The target is a STAS/SEC14 domain-containing protein from Hymenobacter, possibly just one domain of it. Its binding site spans helices, strands and loops, with many aliphatic and aromatic side chains.

Target sequence: MPFSALRIYFDNPAGRVLEHPDGYVVILYHPGARVLFELQAFLQHTGQLLHRRGWHKLLSDHRAMTPFSAEERAWILDYWLTRQTEGGTAIVGAGVYPPAHLAQLPAAHLDQPAHLPGITYRFFATPEAAAAWLAQYA

The starting binder is a nanobody, numbered sequentially along its chain: QVQLVEYGGGSVQAGGYLRLSCVASGSTSFIASMGWYRQAPGKERELVASINNDGGTNYADSVKGRFTISRDNAKNTVYLQMNSLKPEDTAVYYCAAWPVFVPLLAYWGQGTQVTVSS

Predicted starting complex, target first:
Amino acid sequence: MPFSALRIYFDNPAGRVLEHPDGYVVILYHPGARVLFELQAFLQHTGQLLHRRGWHKLLSDHRAMTPFSAEERAWILDYWLTRQTEGGTAIVGAGVYPPAHLAQLPAAHLDQPAHLPGITYRFFATPEAAAAWLAQYA
Amino acid sequence: QVQLVEYGGGSVQAGGYLRLSCVASGSTSFIASMGWYRQAPGKERELVASINNDGGTNYADSVKGRFTISRDNAKNTVYLQMNSLKPEDTAVYYCAAWPVFVPLLAYWGQGTQVTVSS
């Protein structure tokens, strides 16, 4: 199912949060410059939808986005850590990136999921491969 | 935030050995992998070795069999044992760490100099 056909939960200049009928959240980062509080609202609604639906799977599409800044990285990682320590459910996450960006990562990092406390995460070049991988999880 | 600090650089003769360590501090819960890069004068930074959270390793062909990467998760520390050093191993060695959710913006250490004399 194309992302354009999915139900929109939230949209702002930073990104769009979508509901997938197979029981996972899809987020799309918009192109262009970001204002930090709009990025924060976008991800807070992502976490809200996961909680509201009792969902634990997330597909994040980074193909159109301006790269993150160090300030954004700090907030994003603190956000997910805080959610986890405050009782958020374990996440299975699939990140979709342009192939040229994935080539910058160590090969071992790309070949397997990362297994961390409360998070299983993997990188993909296409949303179709990401969705197929997420389908392997209940 | 995550800070990475390298230790163990120095000067040795060809055939010698060194052990580098990289200590990560701060919010390290989401670090999926760590590794070592090196940059020789006039060259681009290149991957030397990496280790993921599950212990999987990867090495550049130029160091296979001579270098060993290992990780002590309790200490948030990654080690690079460098044996049979050659003059071409002379470089600044940088520690790197890749977080989940923001993998394309790694954390980097300040670097430590390794010099191998013939």

All structures and binding changes here are computed predictions, unconfirmed by measurement. Each design applies one or more swaps to the running best, initially the starting nanobody. Residues belong to the binder unless marked as the target's.

## Design 1

Is the nanobody a worse binder after V100F and L104V? Yes, it is predicted to bind far worse. In CDR3, V100 rests on target L116 and Y121, and L104 on target Y97, H101 and L105. The variant has no reliable pose, so crowding at 100 and lost reach at 104 are only possibilities.

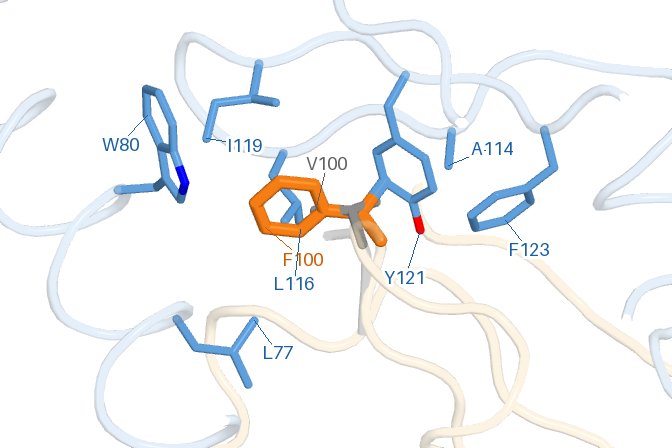
V100F near target L116 and Y121, with the old side chain gray, the new one orange and target residues blue. Each close-up shows one of several predicted models, with close polar atoms joined by dashes; the discussion ignores those that don't recur across predictions.

## Design 2

Does P99R raise binding? It doesn't; predicted binding falls sharply. P99 in CDR3 lies against target L77, and no dependable pose emerges with arginine. A long, positive side chain may sit poorly beside that leucine and target R73, and the loop may miss proline's rigidity.

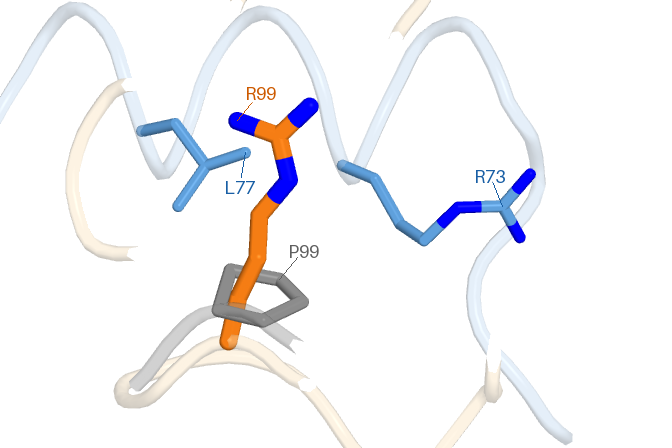
P99R with target R73 and L77.

## Design 3

How does a design with S33R, N58D and F101P rank? Far below the running best in predicted binding. S33 in CDR1 hydrogen-bonds to target H109, N58 in CDR2 grazes target A107 and A108, and F101 in CDR3 nestles among target L77, W80, I119 and Y121. Losing that hydrophobic packing could be costly, but the pose is uncertain and no swap is isolated.

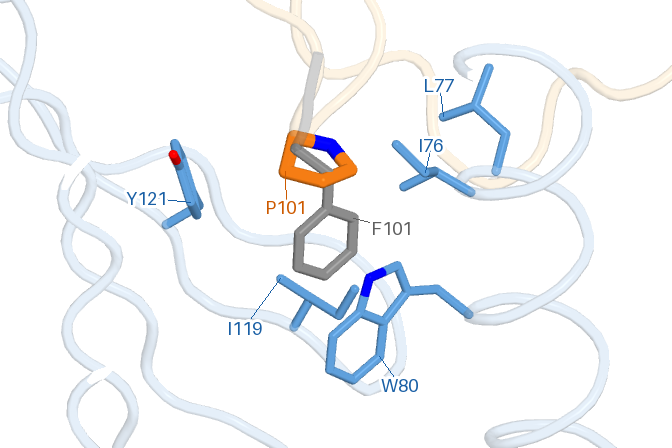
F101P with target L77, W80, I119 and Y121.

## Design 4

Keep, cut or indifferent on F30N? Cut; predicted binding is much weaker. F30 in CDR1 covers target L77, W80, L81 and I119. Although the variant cannot be placed reliably, a small polar amide is probably a poor partner for this oily patch.

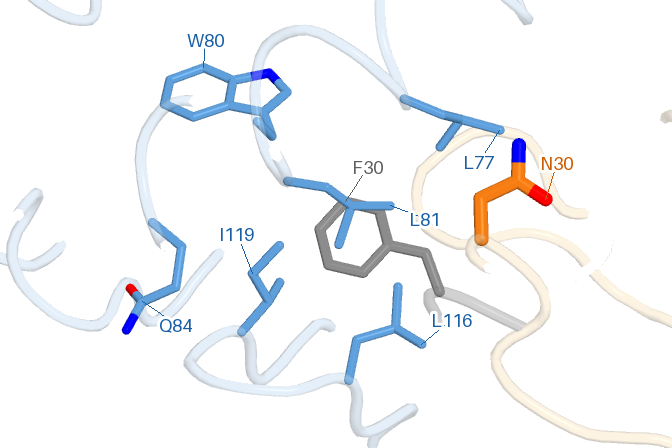
F30N with target L77, W80, L81 and I119.

## Design 5

Do N53H, P99A and V100L make a worse binder? Yes, far worse in the prediction. N53 in CDR2 hydrogen-bonds to the backbone of target H115 and, like V100, touches target L116, while P99 meets target L77. The new pose is too uncertain to show which change matters.

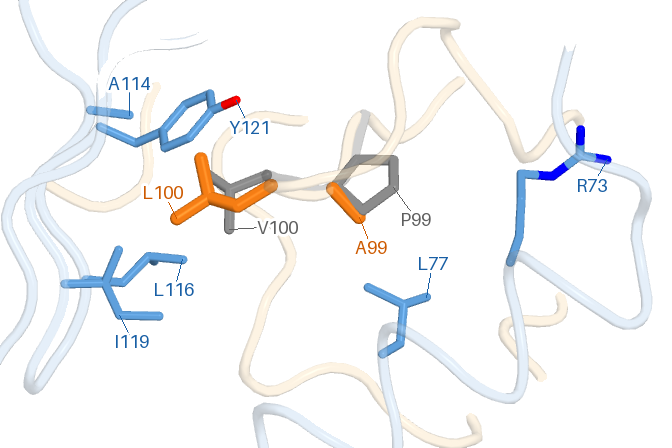
V100L and P99A with target L77, L116 and Y121.

## Design 6

Do N53I, P99E and Y107Q raise binding? They don't; computed binding drops steeply, and the pose shifts. E99 forms a salt bridge with target R73 in place of proline's contact with target L77. I53 touches target L116 and P117 but loses the hydrogen bond, and Q107 in CDR3 gives up tyrosine's packing on target R73 and L77. The salt bridge apparently cannot repay these losses.

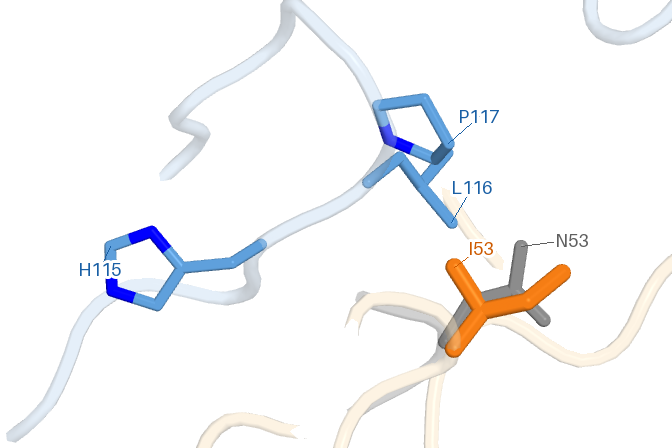
N53I with target H115, L116 and P117, the old binder laid onto the new pose.

## Design 7

Where do S50Q, N53D and N58Y place the nanobody? Far below the running best, by prediction. These CDR2 swaps enlarge S50, which lies against target P106, put a charge beside the backbone of target H115, and add a ring near target A107 and A108. Without a credible pose, the cause stays open.

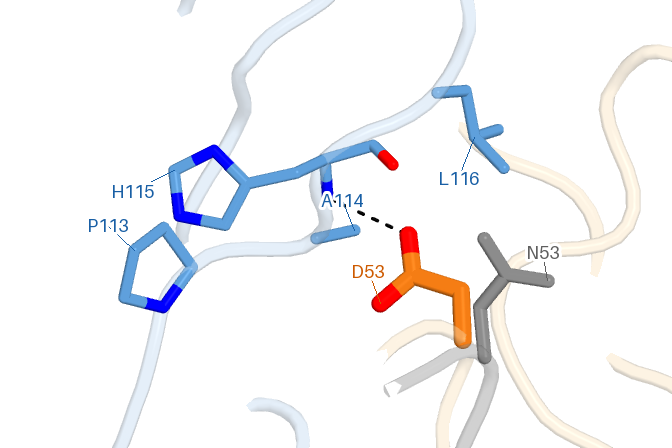
N53D with target H115 and L116.

## Design 8

What is the call on S50G, N58F and F101Y? Cut; modelled binding is far poorer. Glycine removes the side chain that meets target P106, position 58 again becomes aromatic, and tyrosine adds a hydroxyl to a ring in hydrophobic surroundings. Any of these might hurt, and no firm pose distinguishes them.

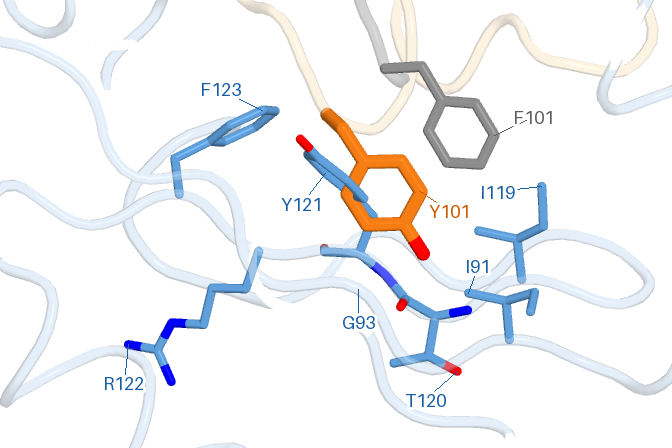
F101Y with target I119, Y121 and F123, the variant laid onto the earlier design's pose.

## Design 9

Is the nanobody a worse binder after N58D alone? No, it is predicted to bind better and becomes the running best. Where asparagine only brushes target A107 and A108, aspartate hydrogen-bonds to the backbone of target A107. A carboxylate accepts such bonds well, which likely explains the gain. It also suggests that design 3 suffers from its other swaps.

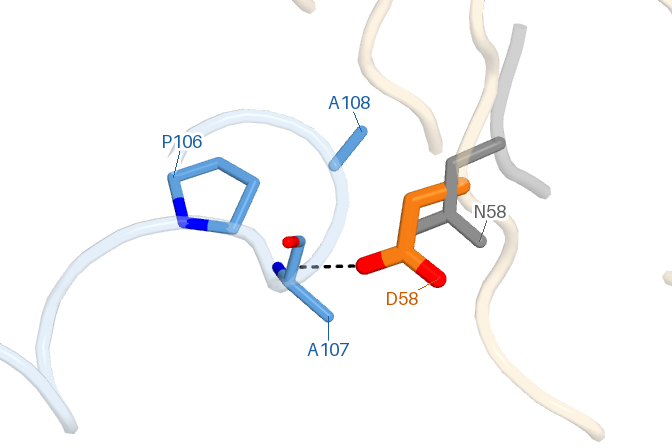
N58D with target P106, A107 and A108.

## Design 10

Do D54S and L105I raise binding? They don't; they greatly lower it in the model. Serine loses the hydrogen bond that D54 in CDR2 makes to target H115. Isoleucine loses both the packing of CDR3's L105 on target S69 and R73 and its backbone bond to that arginine. A106 loses its bond there too, so branching close to the backbone may disturb the loop, though D54S could contribute.

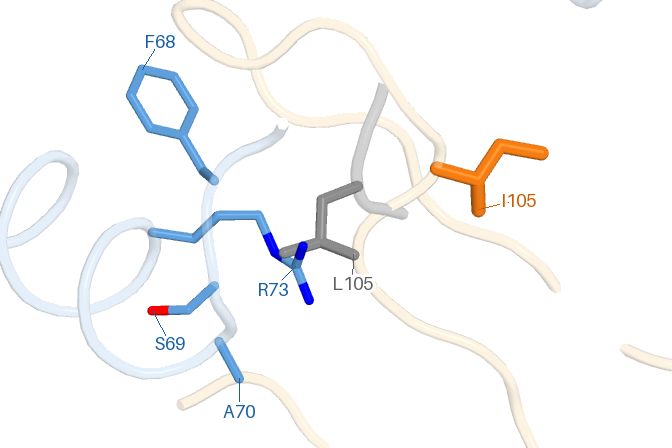
L105I with target S69 and R73.

## Design 11

How does a design with F30L and A106P rank? Above the running best in predicted binding, so both swaps carry forward. L30 stays on target L77 and L81, though it covers less of the patch than phenylalanine. P106 in CDR3 keeps alanine's backbone bond to target R73. Proline may steady the loop, but the contacts do not explain the gain.

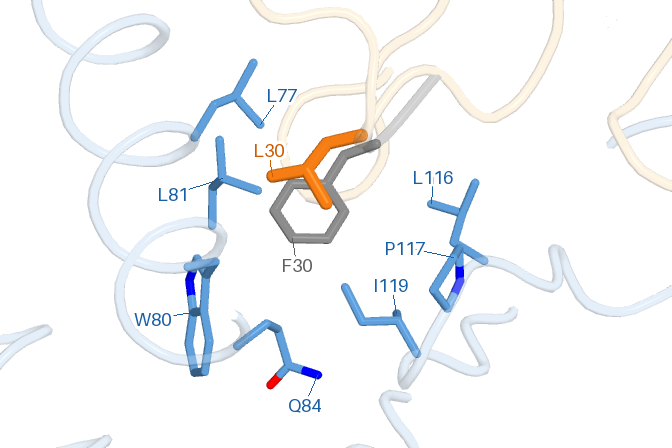
F30L with target L77, W80 and L81.

## Design 12

Keep, cut or indifferent on P99F? Cut; predicted binding worsens. Phenylalanine still meets target L77, but further along CDR3, P103 leaves target L105 and binder P106 loses its bond to target R73. Despite a new hydrogen bond from S29 to target Q84, the loop seems less well seated.

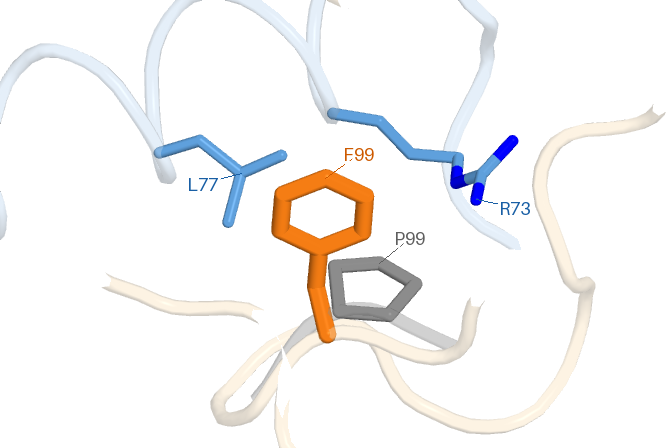
P99F with target R73 and L77.

## Design 13

Do N53S, P103G and L105E make a worse binder? No, predicted binding improves, and this becomes the running best. S53 restores the bond to target H115's backbone, which N53 has lost by now. In CDR3, G103 gives up proline's packing on target Y97, L105 and F123, while E105 sheds leucine's packing but keeps the backbone bond to target R73. N52 gains a bond to target A108's backbone. Better polar contacts may outweigh the lost packing, but no single swap can be credited.

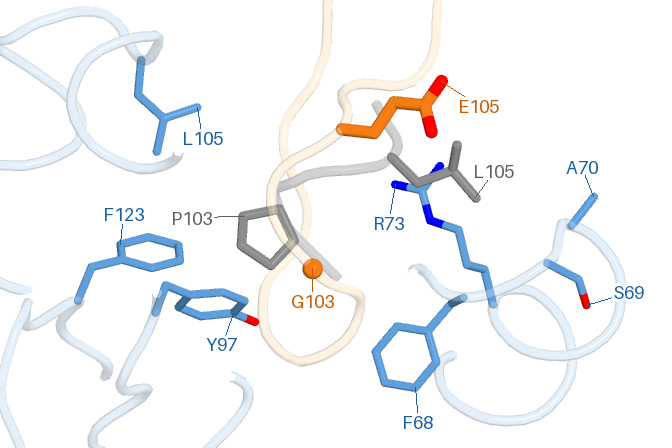
L105E and P103G with target R73, Y97, L105 and F123.

## Design 14

Do G56I and L104P raise binding? They don't; computed binding is flat, so neither is kept. I56 in CDR2 only skims the target, as glycine does. P104 matches leucine's contacts with target Y97, H101, L102, L105 and F123, suggesting that either nonpolar side chain can serve. Hydrogen bonds gained and lost elsewhere may cancel.

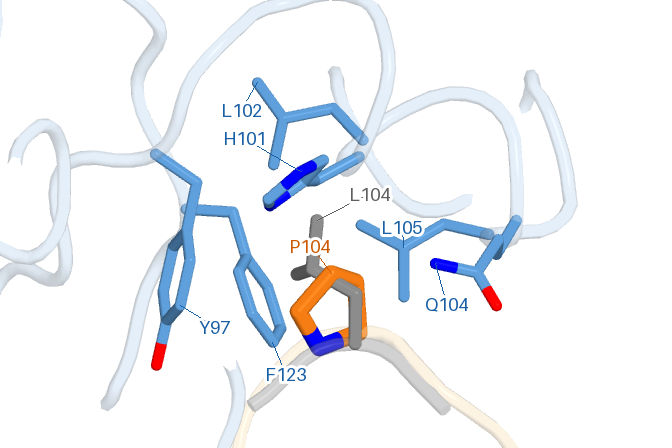
L104P with target Y97, H101, L102, L105 and F123.

## Design 15

Where do D54I and F101V place the nanobody? Level with the running best in the prediction, so neither carries forward. I54 trades the bond to target H115 for packing on target Q112. V101 holds target W80 and Y121 but no longer reaches target I119. Neither the aspartate nor the aromatic ring appears indispensable here.

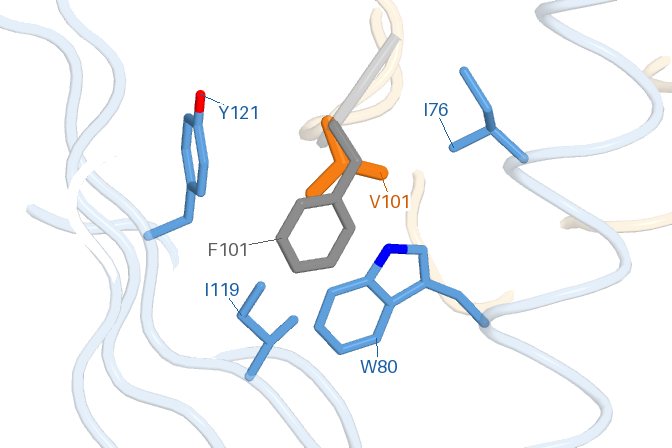
F101V with target W80, I119 and Y121.

## Design 16

What is the call on S33K with P99F? Indifferent; modelled binding is about the same, and the running best stands. K33 bonds to the backbone of target H109 and extends serine's packing to target L110, while F99 stays on target L77. Lysine may offset the cost of P99F seen earlier, although the surrounding design has also changed.

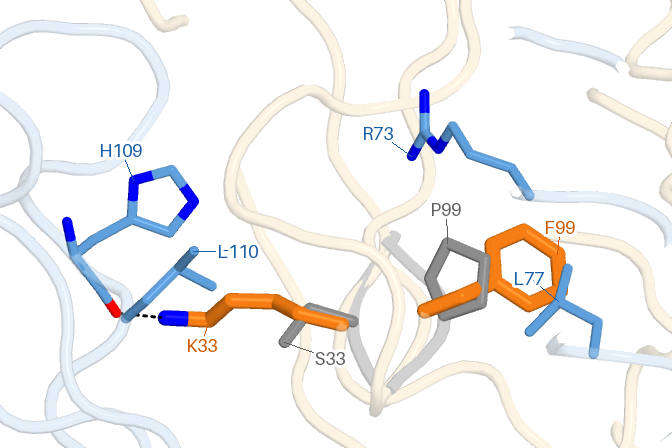
S33K and P99F with target L77, H109 and L110.

## Design 17

Is the nanobody a worse binder after L30Q, V100Y and Y107W? Yes, it is predicted to bind far worse. Q30 keeps target L77 but loses target W80 and L81, and W107 loses target R73. Y100 leaves target L116 and reaches target H109, A114 and F123, while S53 and D54 lose their bonds to target H115. Polarity at 30 and bulk at 100 are plausible causes, though neither is isolated.

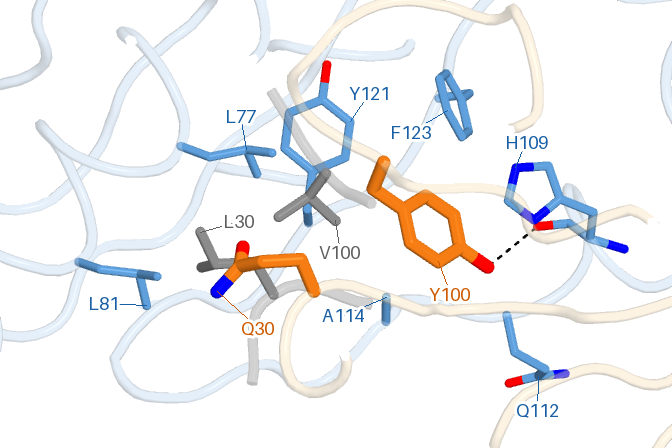
V100Y and L30Q with target L77, L81, H109 and Y121.

## What this target wants

The overall best is design 13, which carries F30L, N53S, N58D, P103G, L105E and A106P. It has a confidently modelled interface and is predicted to bind far better than the starting nanobody.

Final sequence: QVQLVEYGGGSVQAGGYLRLSCVASGSTSLIASMGWYRQAPGKERELVASINSDGGTDYADSVKGRFTISRDNAKNTVYLQMNSLKPEDTAVYYCAAWPVFVGLEPYWGQGTQVTVSS

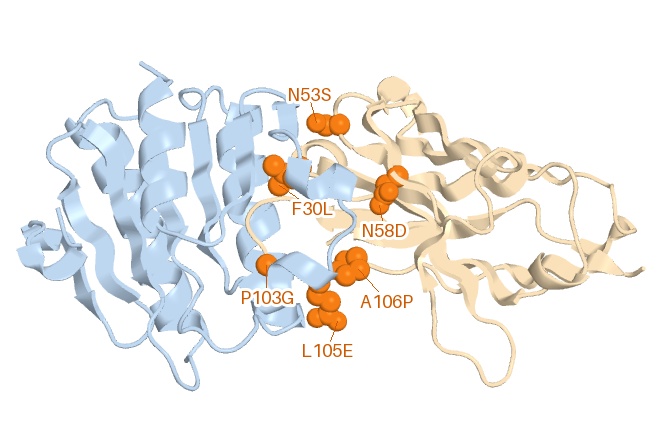
The final complex, with the target pale blue, the binder pale orange and side chains that differ from the start as orange spheres.

The predictions favor nonpolar side chains on the target's hydrophobic surfaces: leucine or phenylalanine at 30 against target L77, W80 and L81, phenylalanine or valine at 101 against target W80 and Y121, and leucine or proline at 104 beside target Y97 and F123. They also favor retaining P99, V100 and Y107, and a CDR3 backbone that hydrogen-bonds to target R73.

In CDR2, they favor short polar side chains that reach the target's backbone, most clearly aspartate at 58 for target A107, and more tentatively serine at 53 for target H115.

The clearest things to avoid are a polar amide at 30 and arginine at 99. Larger residues at 100, aromatics at 58 and isoleucine at 105 also accompany large predicted losses, but only in combination with other swaps.